Biochemist: The target is a 3D domain-containing protein from Bacteroidales, and the sequence shown may be just one domain of it. Target sequence: MKQLFVILISIIGLATMAQGQSHDVYATMYYATRGGCTASGSRVVPSKVKSGEHRWVALSRDLFKAGYRMGDTIVVTSANNSFVNGYWVVKDKMAGRRKIDFLVHRSDARKFRNGSVTIRKMDDSDEMVVKDGELIVQNN
The binder is a 74-residue minibinder built from three helices. Starting design: MKLPDIDFSGKELSEEEKEKLKKFAEEFDKKHGDNPIVRQLMSLLEVFRQQKRPLMVYKVLEYLVKLLEEEEKQ

A model of the two together, with the target as the first chain:
């Protein structure tokens, strides 16, 4: 109720975001565990991970140095792992270099495969659409 | 249900415009608040609001309203 109203009044007059560089990174997953907390201080709620309300990732520290920030919405593209395609929100940090770790509900684990993916920041030219009951990202 | 006809290009909303948005938001939440796709999109809209990306908020919200209007015709 109050959420949508606050969103509606916030539309007023802010600048657009330009498209940034993409990065090839290695994807792994970790399970949403009740009581967990991310490096950004957000509490893990497994039911919201399952529903897609919380689509969260951890990035390795070199990616933060490359310009990604906590709270950024990113677009993930993989030819071999359709489960990860779409938007994700940076909420956590991980060890390593050129890595991304997807927060996944245990019931969805079989849909995920480790491997290379491409990431970039979401920009104002991206569109969200629903296809086959799933929310996906399109760039026109 | 349609978004109220409000000019978001200005710097401020009138109290009348805010009231129209409040009523729209209440009716929308009552009708669609439990829809799983709506809940997912509302979560994303909050992310865009926090990132101060109002164009993305508007584009996604406009799409959501159109999508739900199409569902009502079926």
């Amino acid at each position: 109720m109050k959420q949508l109203f606050v969103i509606l009044i916030s539309i007023i007059g802010l600048a657009t975001m330009a498209q940034g560089q993409s990065h090839d990174v290695y994807a792994t997953m970790y399970y949403a565990t009740r009581g967990g907390c991310t490096a950004s201080g957000s509490r893990v709620v497994p039911s919201k991970v399952k529903s897609g309300e919380h689509r969260w990732v951890a990035l390795s520290r070199d990616l933060f140095k490359a310009g990604y920030r906590m709270g950024d919405t990113i677009v993930v593209t993989s030819a071999n792992n359709s489960f990860v395609n779409g938007y994700w929100v940076v909420k956590d940090k991980m060890a390593g270099r050129r890595k991304i770790d997807f927060l996944v509900h245990r019931s969805d684990a079989r849909k995920f495969r480790n491997g290379s993916v491409t990431i970039r920041k979401m920009d104002d030219s991206d569109e969200m659409v629903v296809k086959d009951g799933e929310l996906i990202v399109q760039n026109n | 249900m349609k978004l109220p006809d409000i000019d978001f290009s200005g710097k401020e909303l009138s109290e009348e415009e805010k009231e129209k948005l409040k009523k729209f938001a209440e009716e929308f939440d009552k009708k669609h608040g439990d829809n799983p796709i709506v809940r997912q999109l509302m979560s994303l809209l909050e992310v865009f609001r926090q990132q101060k990306r109002p164009l993305m908020v508007y584009k996604v919200l406009e799409y959501l309203v159109k999508l739900l209007e199409e569902e009502e015709k079926q």
How does it sit on the target?

Structural biologist: Helices 2 and 3 do most of the work on the folded part of the target. Helix 2 runs past the target's Glu53, Gly71 and Tyr87, while the loop after it and helix 3 follow the stretch from Met122 to Val130, which is rich in acidic residues. Helix 1 and the loop before it lie against the target's greasy N-terminal segment. Bear in mind that every structure and every outcome we discuss is computed by a model; none has been measured.

Biochemist: Take Val57Ile first, in helix 3. What does one extra carbon do?

Structural biologist: Val57Ile has a neutral predicted effect on binding, so the template stays as it is. Val57 touches the target's Ile11, and Ile57 touches both Ile7 and Ile11. The likely reason is that the swap is so conservative: one nonpolar side chain replaces another among nonpolar neighbors.

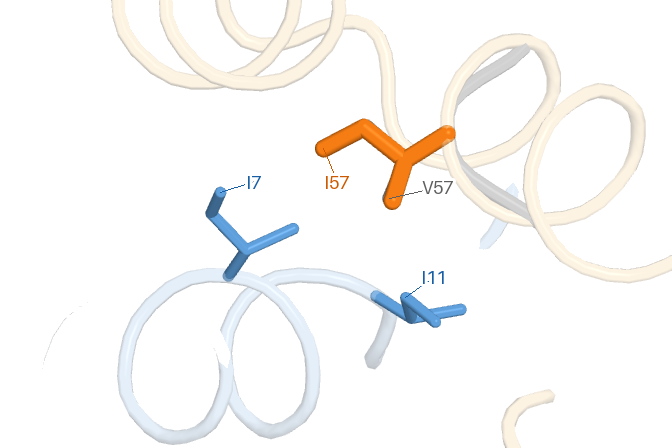
Close-up of Val57Ile, with the old side chain in gray, the new one in orange and the target's Ile7 and Ile11 in blue. Dashes in these pictures mark polar contacts in a single prediction; some don't hold up in repeat predictions, and the text doesn't count them.

Biochemist: Next is Asp29Lys in helix 1, which reverses a charge.

Structural biologist: This variant is predicted to improve binding, and Asp29Lys joins the template. The contacts don't explain why. Asp29 hydrogen-bonds to the backbone of the target's Met1, whereas Lys29 has no lasting contact with the target. The modelled pose also shifts, and the binder's Phe8 and Leu13 lose contacts with the target's N-terminal segment.

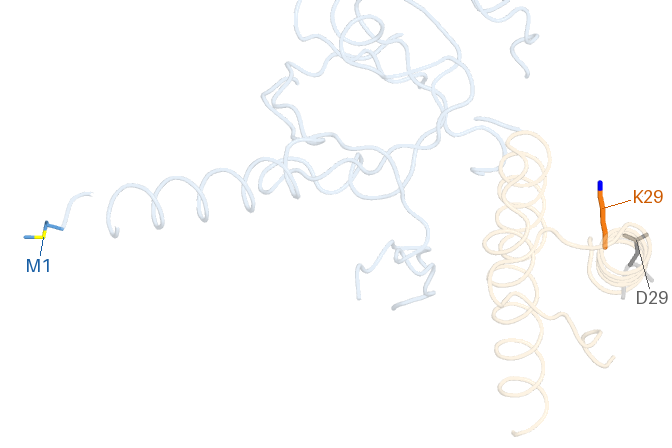
Close-up of Asp29Lys, showing the target's Met1.

Biochemist: Arg53 sits in the loop between helices 2 and 3. What about Arg53Gln, which removes its charge?

Structural biologist: By the model, this variant is about as likely to bind as the template, which is kept. That is surprising, because Arg53 forms a salt bridge with the target's Asp124 and a hydrogen bond to the backbone of Met122, and Gln53 holds neither. The contacts leave the even result unexplained, but they do suggest that the salt bridge counts for less than it appears to.

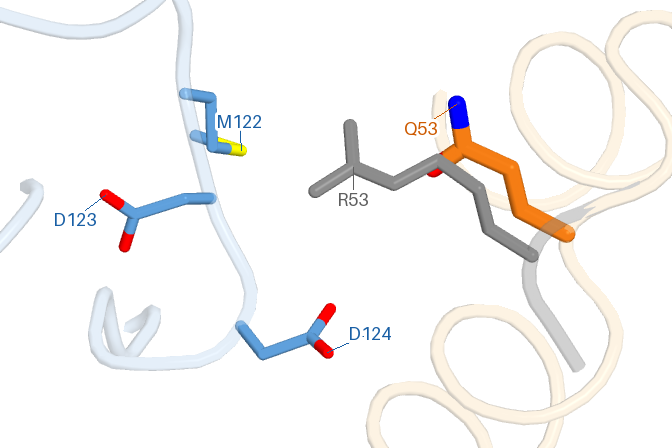
Close-up of Arg53Gln, showing the target's Met122, Asp123 and Asp124.

Biochemist: Now Gln40Gly, in helix 2, which strips away a whole side chain.

Structural biologist: The predicted effect is strongly negative, and the mutation is dropped. Gln40 hydrogen-bonds to the target's Tyr87 and lies against Gly52 and Leu135. With Gly40, the model can't place the complex with any confidence. Glycine has no side chain to make those contacts, which probably accounts for much of the loss.

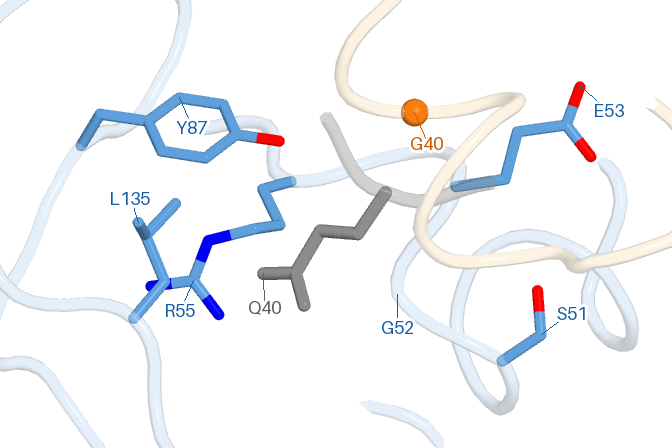
Close-up of Gln40Gly, showing the target's Ser51, Gly52, Glu53, Arg55, Tyr87 and Leu135.

Biochemist: Arg39Lys, also in helix 2, keeps the positive charge. Is that enough?

Structural biologist: Not here: this variant is a poorer predicted binder than the template, which stands. Arg39 forms a salt bridge with the target's Glu53 and also lies against it. Lys39 still touches Glu53, but the salt bridge is gone from the model. That loss may be the cause.

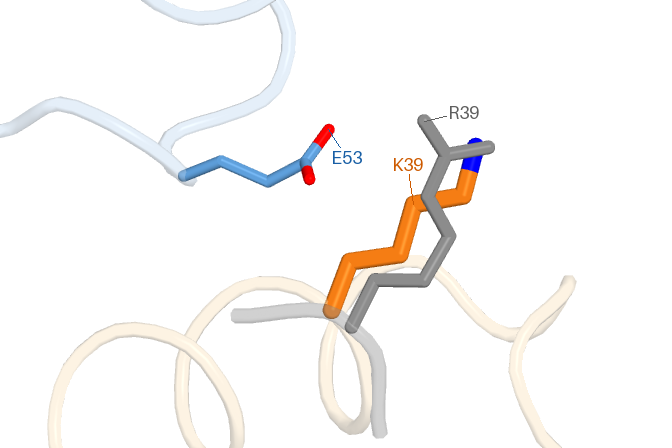
Close-up of Arg39Lys, showing the target's Glu53.

Biochemist: One helical turn along is Ser43. What happens with Ser43Asp?

Structural biologist: Ser43Asp is predicted to weaken binding severely, so Ser43 remains. Serine hydrogen-bonds to the backbone of the target's Glu53 and rests against that residue. With aspartate, no trustworthy placement emerges. A negative charge beside the target's own glutamate would be expected to repel it.

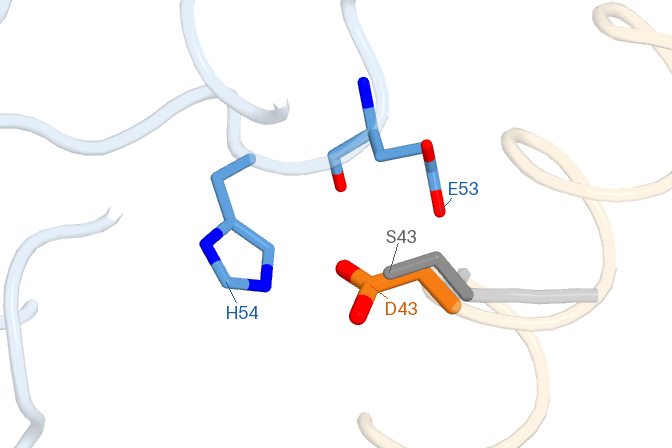
Close-up of Ser43Asp, showing the target's Glu53 and His54.

Biochemist: Tyr63Phe, in helix 3, removes a single hydroxyl group.

Structural biologist: This one is a better predicted binder, and Tyr63Phe is carried forward alongside Asp29Lys. Tyr63 touches the target's Met128, Val129 and Val130 and hydrogen-bonds to the backbone of Val130. Phe63 gives up that hydrogen bond, keeps all three contacts and adds Leu135. A fully nonpolar ring probably suits these greasy neighbors better.

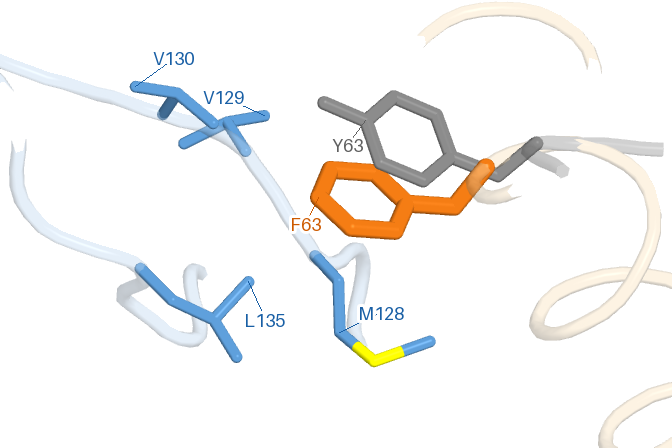
Close-up of Tyr63Phe, showing the target's Met128, Val129, Val130 and Leu135.

Biochemist: Back to the loop, with Arg53Trp. Could a large aromatic side chain serve there?

Structural biologist: The variant is less likely to bind than the template, by the model, so Arg53 stays. Trp53 isn't short of contacts: it touches the target's Met122, Asp123 and Asp124 and hydrogen-bonds to Asp124. It does lack arginine's positive charge, but so does the glutamine that came out even. Trp53's bulk and largely nonpolar character, set beside two aspartates, are the likelier problem.

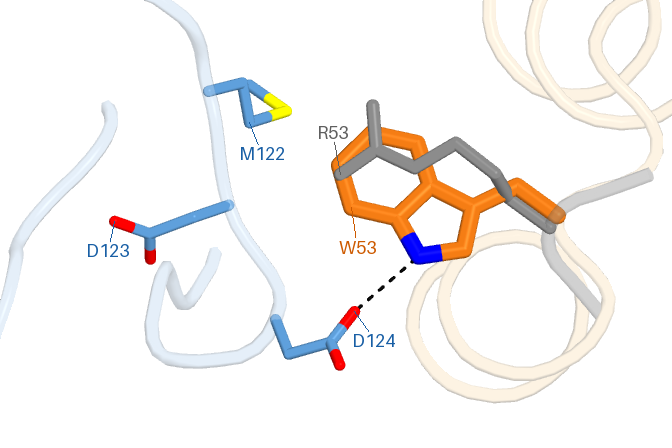
Close-up of Arg53Trp, showing the target's Met122, Asp123 and Asp124.

Biochemist: And Leu44Phe, in the middle of helix 2?

Structural biologist: It is predicted to impair binding, and the template is unchanged. Leu44 touches only the target's Tyr87, while Phe44 reaches Thr73, Tyr87, Val89, Met128 and Leu135. More contacts, then, but a worse prediction. Phenylalanine's extra size may disturb the neighbors, since Gln40 loses its hydrogen bond to Tyr87 and Arg53 loses the one to the backbone of Met122.

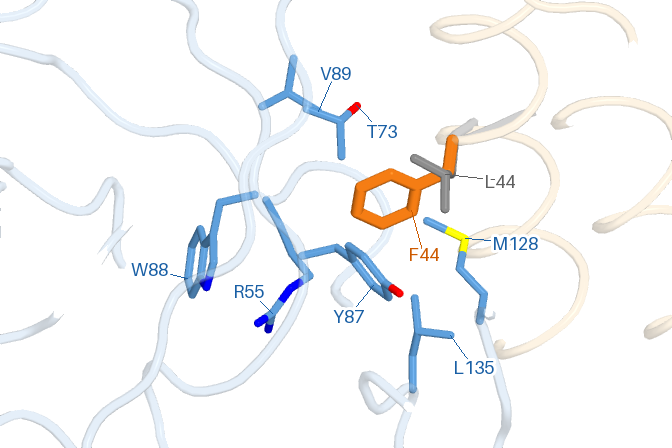
Close-up of Leu44Phe, showing the target's Arg55, Thr73, Tyr87, Trp88, Val89, Met128 and Leu135.

Biochemist: Arg53 once more, this time as Arg53Val.

Structural biologist: The predicted effect is negative, and by a wide margin, so arginine is retained. Arg53 bonds with Asp124 and the backbone of Met122 on the target, but the valine variant gives no pose worth trusting. Valine is short and nonpolar, so it can offer this acidic, polar spot neither charge nor hydrogen bond.

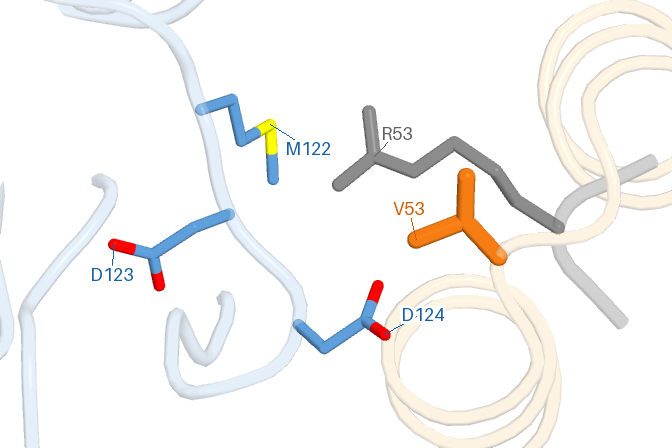
Close-up of Arg53Val, with the variant laid onto the earlier design's pose and the target's Met122, Asp123 and Asp124 shown.

Biochemist: Gln51 is near the end of helix 2. How does Gln51Ile fare?

Structural biologist: Much worse: the model expects far weaker binding, and the mutation is not kept. Gln51 hydrogen-bonds to the backbone of the target's Gly71, while Ile51 makes no lasting contact at all. Isoleucine can't form that bond through its side chain, which is a plausible reason for the drop.

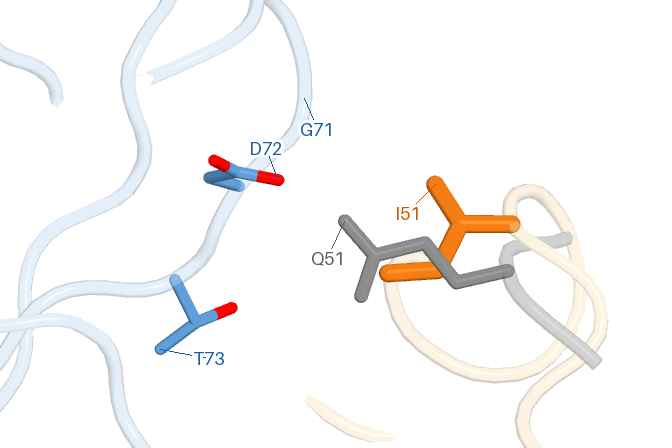
Close-up of Gln51Ile, showing the target's Gly71, Asp72 and Thr73.

Biochemist: Lys59Arg, in helix 3, looks gentle, since the charge is preserved.

Structural biologist: Even so, it is predicted to weaken binding greatly, and Lys59 stays. Lysine hydrogen-bonds to the backbone of both Asp124 and Asp126 on the target, and arginine keeps only the bond to Asp124. The larger arginine may fit less well here, though one lost bond hardly seems enough to explain so large a fall.

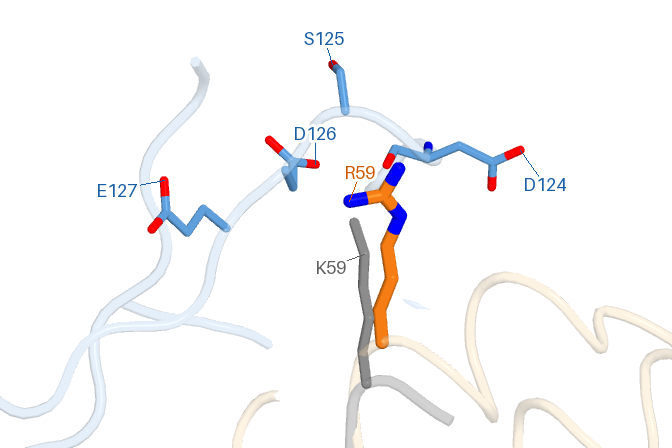
Close-up of Lys59Arg, showing the target's Asp124, Ser125, Asp126 and Glu127.

Biochemist: Next door is Val60. What does Val60Glu do?

Structural biologist: It makes a poorer predicted binder, so the template holds. Both valine and glutamate touch the target's Met128. Glutamate, however, brings a negative charge to a nonpolar contact, close to a target stretch that is already acidic, and that is the probable fault.

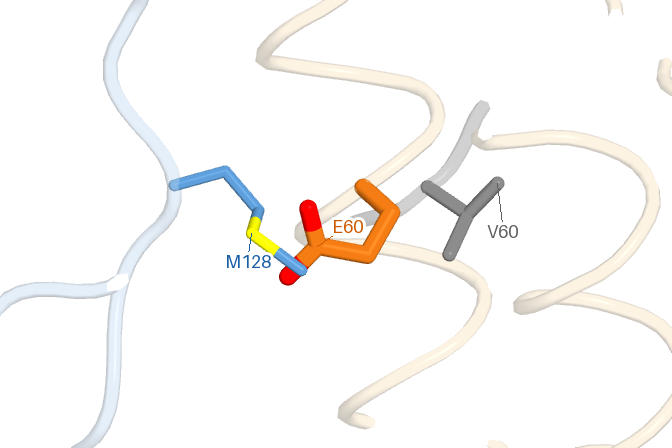
Close-up of Val60Glu, showing the target's Met128.

Biochemist: Would an aromatic side chain do better at position 51, as Gln51Tyr?

Structural biologist: No, this variant is also predicted to impair binding, though less drastically than isoleucine did, and Gln51 is kept. Tyr51 lies against the target's Met70 and Gly71 but lacks glutamine's hydrogen bond to the Gly71 backbone. The pose shifts as well, so the bulkier side chain may not be easily accommodated.

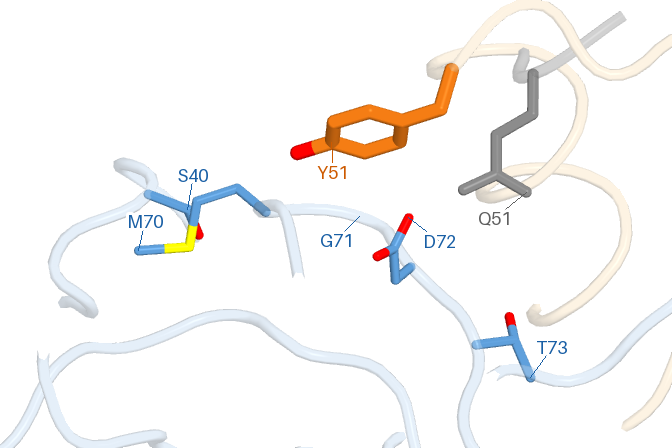
Close-up of Gln51Tyr, showing the target's Ser40, Met70, Gly71, Asp72 and Thr73.

Biochemist: Val47 lies one turn before Gln51. Consider Val47Asn, a nonpolar side chain made polar.

Structural biologist: Val47Asn is predicted to strengthen binding, and it joins Asp29Lys and Tyr63Phe in the template. Val47 touches only the target's Val89. Asn47 keeps that contact and adds hydrogen bonds to Thr73 and to the backbone of Gly71. Gln51 gives up its own bond to Gly71 but still touches it. The new polar contacts are the likely source of the gain.

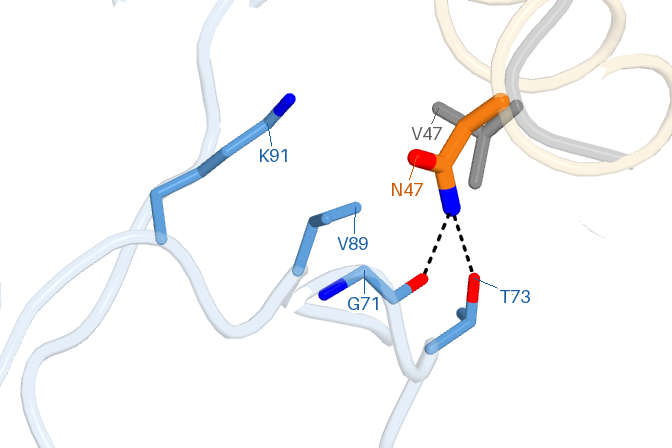
Close-up of Val47Asn, showing the target's Gly71, Thr73, Val89 and Lys91.

Biochemist: With the template changed, does Arg39Lys read any differently?

Structural biologist: It does: the prediction is now level with the template, although the mutation still isn't adopted. The contacts change just as before, with Lys39 touching the target's Glu53 but losing arginine's salt bridge. They can't say why the penalty disappears, so any preference for arginine looks mild and dependent on its surroundings.

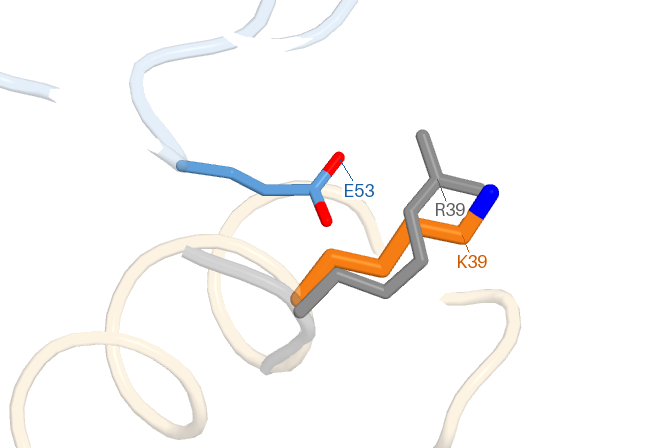
Close-up of Arg39Lys in the newer template, showing the target's Glu53.

Biochemist: And Leu44Lys, putting a charge in the middle of helix 2?

Structural biologist: That variant is far less likely to bind, by the model, and Leu44 stays. Leucine rests against the target's Tyr87; with lysine, the complex has no reliable modelled pose. A positive charge probably pays a high price in a spot where leucine makes a nonpolar contact.

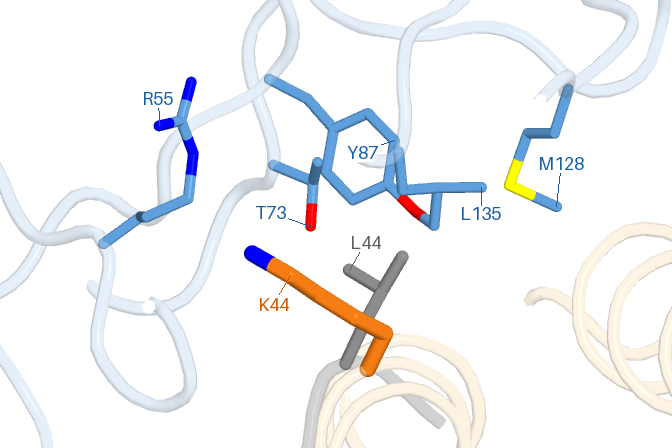
Close-up of Leu44Lys, showing the target's Arg55, Thr73, Tyr87, Met128 and Leu135.

Biochemist: Where does that leave the design?

Structural biologist: The best design is the template carrying Asp29Lys/Val47Asn/Tyr63Phe. It is a far better predicted binder than the starting design, and its modelled interface is confident.
Final design: MKLPDIDFSGKELSEEEKEKLKKFAEEFKKKHGDNPIVRQLMSLLENFRQQKRPLMVYKVLEFLVKLLEEEEKQ

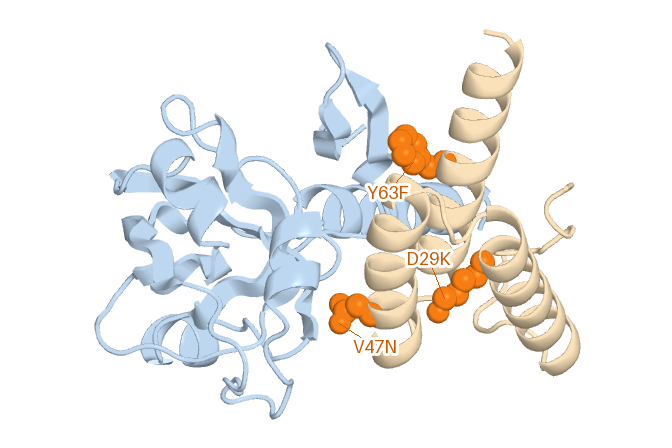
The whole final complex, with the target in pale blue, the binder in pale orange and the side chains that differ from the start as orange spheres.

Biochemist: So what does this target want from a binder?

Structural biologist: The predictions favor a helix 2 that mixes polar and nonpolar side chains. Near the target's Glu53, they favor a small, uncharged serine at 43 and disfavor aspartate; at 39 a positive charge suits, with arginine at best mildly ahead of lysine. Position 40 needs a real side chain, and glutamine can bond with Tyr87. Position 44 favors leucine over both larger phenylalanine and charged lysine. Around Gly71 and Thr73, asparagine at 47 and glutamine at 51 do well, while isoleucine and tyrosine at 51 do not.

Biochemist: And along the acidic stretch?

Structural biologist: Lysine is favored at 59, and arginine is no substitute. In the loop at 53, arginine and glutamine come out about even, while tryptophan and especially valine are to be avoided. Beside Met128, position 60 favors nonpolar valine over glutamate, and position 63 favors phenylalanine among the target's Met128, Val129, Val130 and Leu135. Lysine at 29 also helps in the predictions, but the contacts give no reason, so it is a result to note rather than a rule to copy. The broader caution is that extra contacts alone don't ensure a better prediction, as phenylalanine at 44 and tryptophan at 53 both show.